The target is an ASCH domain-containing protein from the Microgenomates group.

Target sequence: MSKWLLKFASYKQKDDIFNMVKSGEKTIETRPYDPRKKRNYSIVKPGDILIFYSLDSKKRIEKIATFIHIYNSVEEMVRTEPVDNIFPGIKTPENLLKVYEEVKKKWGKSYANKLEKYGIVAIGFR

Starting minibinder sequence: QESDDNTLVVDFDKKTLSVGDVKAKAKSDKKLKKAAKEFAKFSVDFFKTDKEAFELYVAEYFDDED

Co-folded model of the target and the binder:
Amino acid sequence: MSKWLLKFASYKQKDDIFNMVKSGEKTIETRPYDPRKKRNYSIVKPGDILIFYSLDSKKRIEKIATFIHIYNSVEEMVRTEPVDNIFPGIKTPENLLKVYEEVKKKWGKSYANKLEKYGIVAIGFR
Amino acid sequence: QESDDNTLVVDFDKKTLSVGDVKAKAKSDKKLKKAAKEFAKFSVDFFKTDKEAFELYVAEYFDDED
């Protein structure tokens, strides 16, 4: 059993996503796949503890990982996973793709380059 | 040399960074300098607030990259 930090690192809107994890509406979190790291998110196992941490409010939520899926692209992921479990309130793969295009702009070139080169990890939890 | 509790200590000879008993080694002076600047802003408060989360953050920050 391992523990993993999943931090929400800025903006007031992150408290909304943090609350969606707390309420159970959001059951899938995603991170860029980075196989260059020894301890990347693709090695998360069912039963591992996920610590969702808000840097703004300095509060944590613990969840249990249920699955780990690796995709070559965000497009592949949104066509496979239930999109409203990734982002509650979003109903279509196309609308979730738009969210990721905005996230790429906010999080910068390192984030976007990893998604393009290596893909994305989807981590289910309960 | 162990730092005083709840302080940020950076040792350029050993390439280490620590807050209390949480320690990490940087692979280069460049990485260590960057970490020192960034950690000066938040690390003591983070360590005091949630030591376990801070340990995980430090481990991720200094994970091996090129």
């Amino acid at each position: 059993m391992s523990k993993w930090l999943l931090k929400f690192a800025s903006y007031k809107q992150k408290d909304d996503i943090f609350n969606m994890v707390k309420s159970g509406e959001k059951t899938i979190e995603t991170r860029p796949y980075d196989p260059r790291k020894k301890r990347n998110y693709s090695i998360v196992k069912p039963g591992d503890i996920l610590i969702f941490y808000s840097l703004d409010s300095k509060k944590r939520i613990e969840k249990i990982a249920t699955f780990i899926h690796i995709y070559n692209s965000v497009e592949e992921m949104v066509r496979t996973e239930p999109v409203d479990n990734i982002f509650p309130g979003i109903k279509t793969p196309e609308n979730l793709l738009k969210v990721y295009e905005e996230v790429k702009k906010k999080w910068g070139k390192s984030y976007a380059n990893k998604l393009e080169k290596y893909g994305i990890v989807a981590i289910g939890f309960r | 040399q162990e730092s005083d509790d709840n302080t940020l200590v950076v040792d350029f000879d050993k390439k280490t960074l620590s807050v209390g008993d949480v320690k990490a080694k940087a692979k280069s002076d460049k990485k260590l300098k960057k970490a020192a600047k960034e950690f000066a802003k938040f690390s003591v408060d983070f360590f005091k607030t949630d030591k376990e989360a801070f340990e995980l953050y430090v481990a991720e920050y200094f994970d091996d990259e090129d």

All structures are predicted, and each effect on binding is a computed judgment of the modelled interface, not a measurement.

The F46R mutant ranks worse than the starting design. F46, in the binder's first helix, packs against target Y53, whereas the mutant cannot be placed reliably on the target. A flexible, charged side chain is probably a poor substitute for a ring at this aromatic contact.

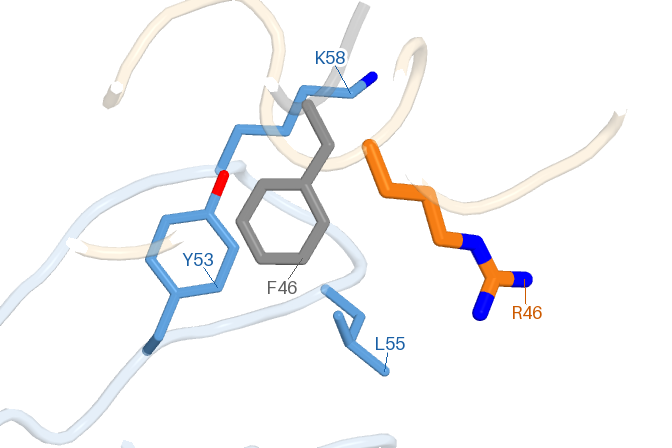
F46R is shown with target Y53, L55 and K58, with the old side chain in gray, the new one in orange and target residues in blue. Each close-up shows one of several predicted models, with close polar atoms joined by dashes; the text follows the consensus of the predictions, so the two can differ.

E52D is strongly disfavored by the calculation. E52, in the binder's second helix, lies against target K3 and forms salt bridges with K3 and R60. The mutant has no dependable pose. Aspartate keeps the charge but is one methylene shorter, which suggests that reach matters.

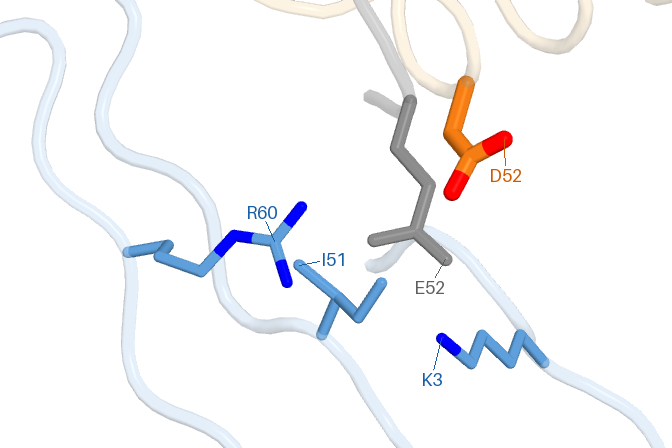
E52D is laid onto the parent's pose beside target K3, I51 and R60.

E52L also ranks far worse, and its placement is uncertain. Leucine would remove the like-charge approach to target E62, but it cannot form the salt bridges. Together, these substitutions suggest that the site needs both the charge and the length of glutamate.

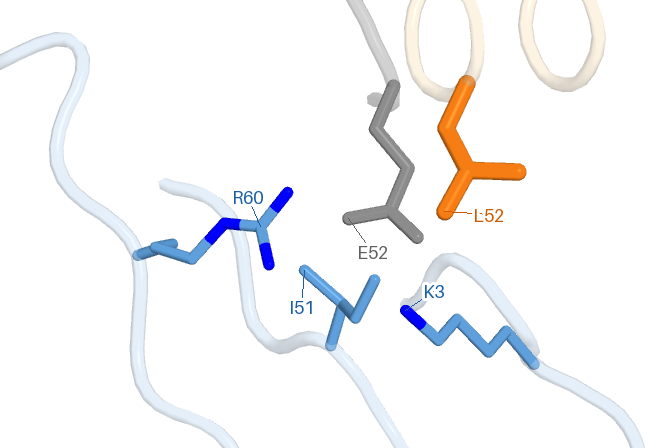
E52L is overlaid on the parent's pose, with target K3, I51 and R60.

Y57V is expected to hurt binding greatly. The binder's tyrosine, in the second helix, rests against target L5 and K7, and the model finds no convincing arrangement without it. Valine probably covers too little of this surface, and its branched side chain is less suited to a helix.

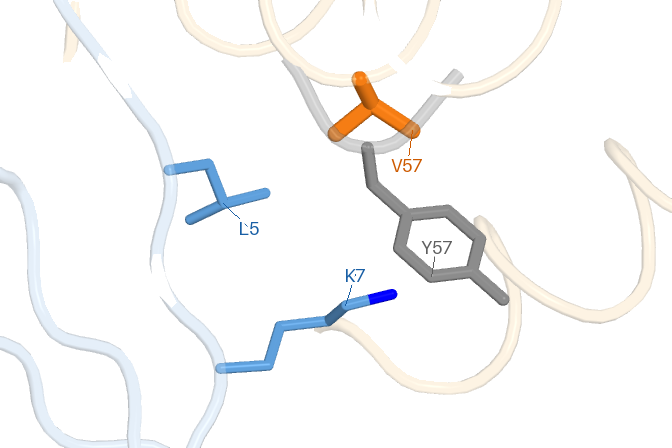
Y57V is shown with target L5 and K7.

The calculation strongly disfavors E60K. Binder E60, further along the same helix, hydrogen-bonds to target Y41, while the lysine mutant yields no trustworthy complex. Reversing the charge may be costly so near the target's basic loop, R36 to R39.

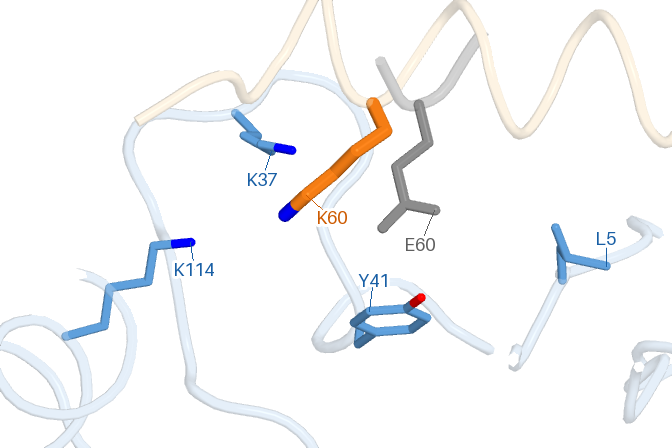
E60K is superposed on the parent's pose near target L5, K37, Y41 and K114.

E65R ranks better and becomes the parent. In the binder's C-terminal tail, E65 packs against target K37 and forms a salt bridge with it, but also sits near the like-charged target D34. Arginine instead lies along target R36, K37 and K38, and binder D64 takes up a salt bridge with K37. Broader packing and relief of the repulsion plausibly outweigh the cost of adding positive charge beside a basic loop.

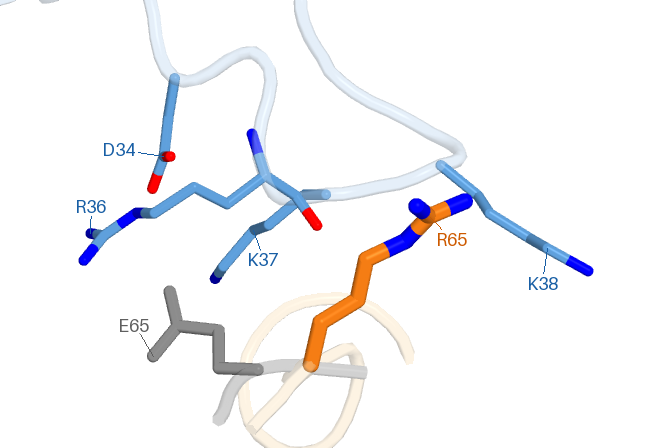
E65R is shown with target D34, R36, K37 and K38.

On this new parent, E60K again ranks far worse. Here E60 hydrogen-bonds to target Y41 and makes a backbone hydrogen bond with target K37. The mutant once more lacks a reliable pose, consistent with a positive charge being unwelcome next to K37.

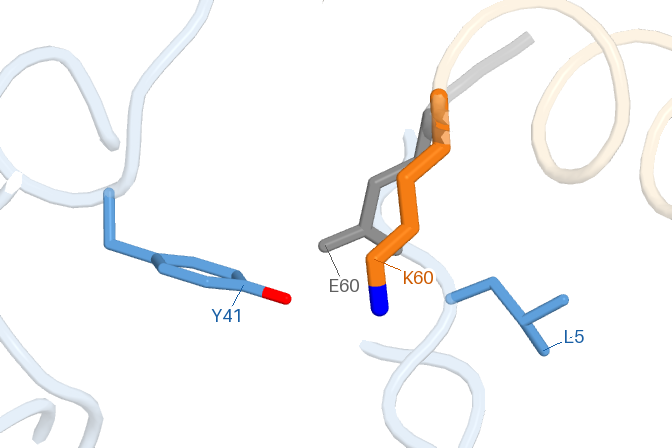
E60K on the E65R parent is shown with target L5 and Y41.

D64A is disfavored by the calculation. The salt bridge from this tail residue to target K37 disappears, and alanine only grazes target R36 and K37. Binder R65 also stops packing against target K38, so the aspartate may help hold the tail against the loop.

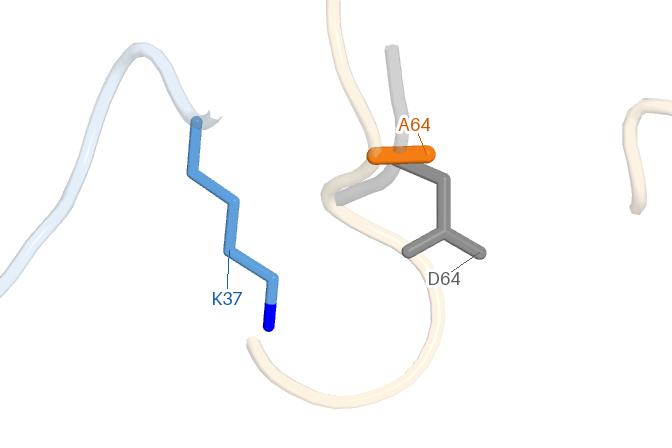
D64A is shown with target K37.

The A53M mutant ranks far below the parent. Binder A53, in the second helix, packs against target Y53, and with methionine the docking becomes uncertain. The likely explanation is that the helix sits too close to the target to admit a long side chain.

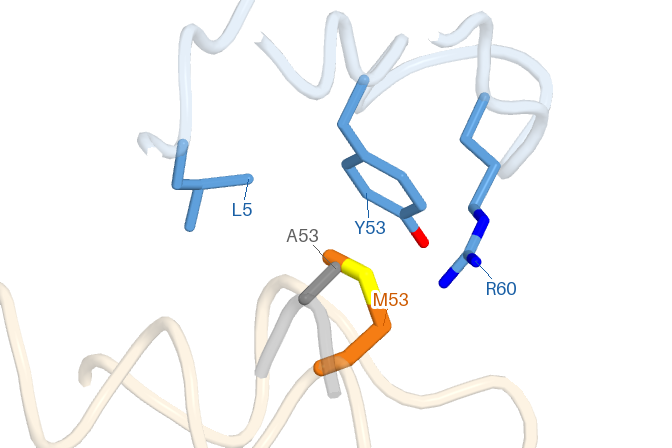
A53M is shown with target L5, Y53 and R60.

F47G is expected to hurt binding substantially. F47, in the binder's first helix, makes no consistent contact with the target, yet the mutant has no credible pose. Interface contacts do not explain this. Losing a large nonpolar side chain and introducing a flexible glycine may unsettle the helix that presents F46.

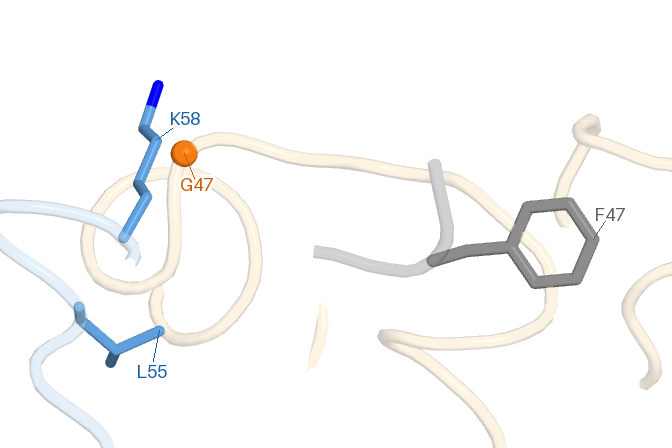
F47G is laid onto the parent's pose, with target L55 and K58.

D63E ranks worse. D63, in the binder's tail, packs against target K37 and hydrogen-bonds to the backbone of target R39. Glutamate keeps that bond but packs against K38 and R39 instead. Binder R65 gains a hydrogen bond to the K37 backbone, while binder E60 and D64 lose their backbone bond and salt bridge, respectively, with K37. The extra methylene appears to shift the tail out of register.

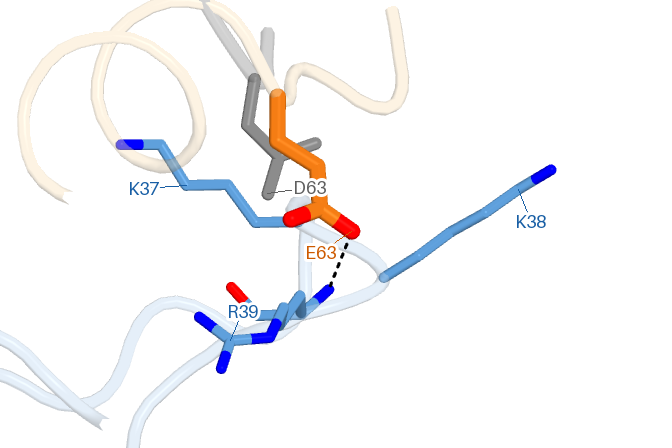
D63E is shown with target K37, K38 and R39.

A53Q is strongly disfavored. Where the binder's alanine fits against target Y53, glutamine leaves the complex poorly defined. Because polar and nonpolar replacements both fare badly, size is the likelier constraint.

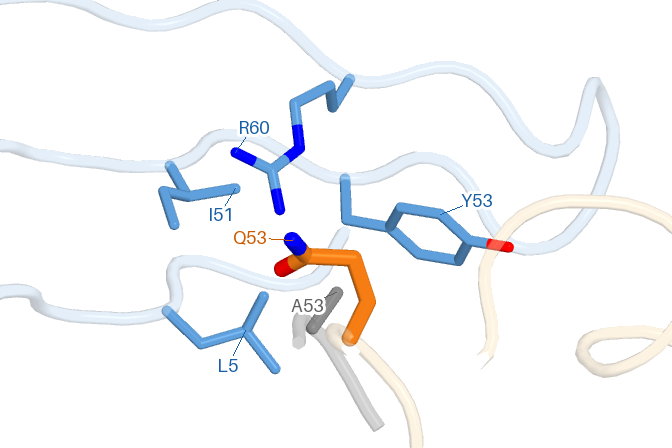
A53Q is overlaid on the parent's pose beside target L5, I51, Y53 and R60.

E60F is favored by the calculation and is carried forward alongside E65R. Phenylalanine gives up the hydrogen bond to target Y41 but packs against both Y41 and K37, keeping the backbone bond with K37. Binder F42 also gains contact with target L55, and binder D63 forms a backbone-to-backbone hydrogen bond with target K38. A ring against the tyrosine and the lysine's aliphatic stem seems to serve better than the original polar contact.

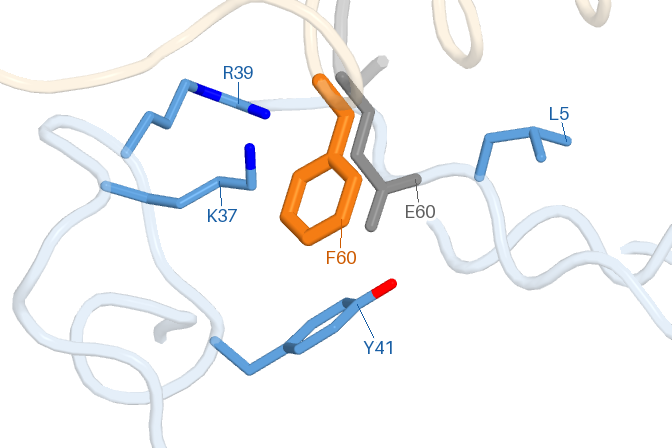
E60F is shown with target L5, K37, R39 and Y41.

With F60 in place, D63E ranks far worse. Binder D63 now packs against target K38 and hydrogen-bonds to the backbone of K38 and R39, whereas the glutamate mutant has no dependable placement. The penalty is larger than before, perhaps because this closer fit leaves less room for a longer side chain.

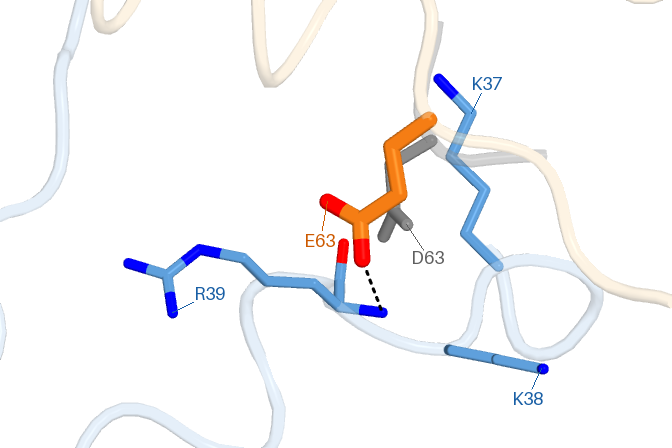
D63E on the F60-containing parent is shown with target K37, K38 and R39.

R65Y is expected to hurt binding considerably. In this parent, binder R65 hydrogen-bonds to the backbone of target P35 and R36 and packs along R36 to K38. Tyrosine retains only the packing against R36 and K37. Binder D63 also loses its packing and backbone-to-backbone bond with target K38, and binder F42 leaves target L55. A rigid ring presumably cannot follow the loop as a flexible, hydrogen-donating arginine does.

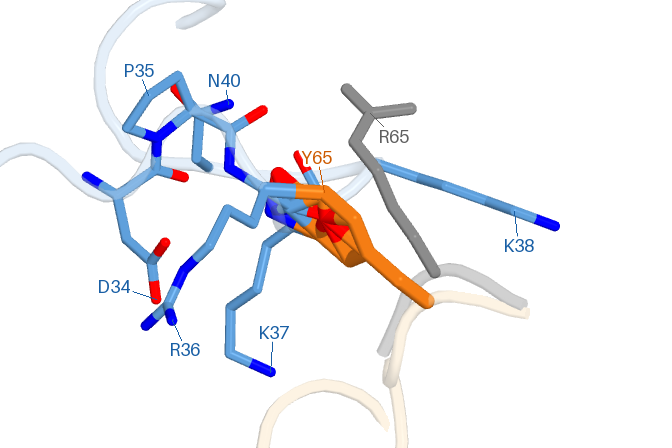
R65Y is shown with target D34, P35, R36, K37, K38 and N40.

F60Y ranks better and is retained. Like phenylalanine, tyrosine packs against target K37 and Y41 and keeps the backbone bond with K37. Binder D63 gains packing against K37 but loses its backbone-to-backbone bond with target K38. The contact of binder L56 with target K3 and the salt bridge of binder D64 with K37 are also lost. These changes do not clearly explain the improvement, and no new hydrogen bond from the hydroxyl is evident.

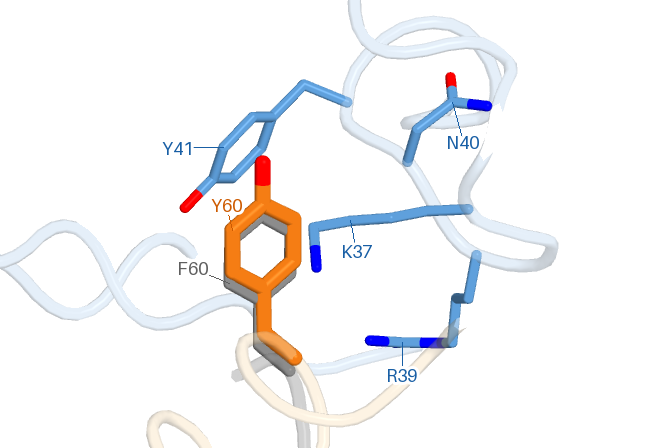
F60Y is shown with target K37, R39, N40 and Y41.

The best design overall is E60Y/E65R, which ranks far better than the starting design and has a confidently predicted interface.

Final sequence: QESDDNTLVVDFDKKTLSVGDVKAKAKSDKKLKKAAKEFAKFSVDFFKTDKEAFELYVAYYFDDRD

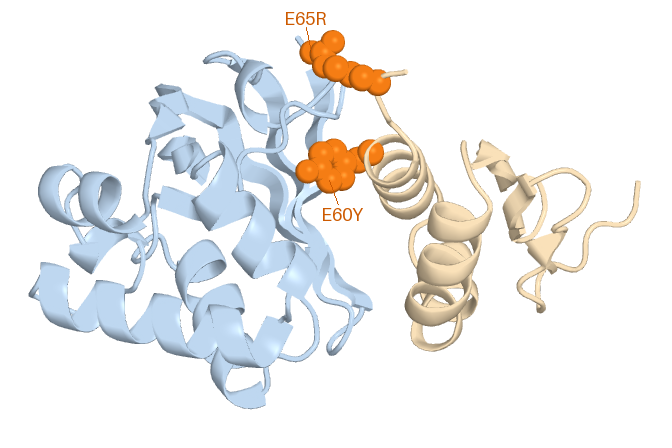
The final complex is shown with the target in pale blue, the binder in pale orange and the side chains that differ from the start as orange spheres.

The predictions favor a binder that covers the target's strands with close nonpolar packing. Aromatic side chains suit binder position 46, against target L5, Y53 and L55, and position 57, against target L5 and K7. Between them, position 53 needs a small residue such as alanine. At the edge of this patch, glutamate at binder position 52 pairs with target K3 and R60. Binder F47 is worth keeping, probably for structural support.

At the target's P35 to Y41 stretch, the calculation favors packing and backbone hydrogen bonds over simply opposing the positive charge. Binder position 60 does best with an aromatic ring, especially tyrosine, position 63 with a short aspartate, and position 65 with arginine. Aspartate ranks above alanine at 64, although its salt bridge is absent from the final model. The changes to avoid in the binder are positive charge at 46 or 60, a shorter or uncharged residue at 52, bulk at 53, loss of the ring at 47 or 57, a longer acid at 63 and tyrosine at 65.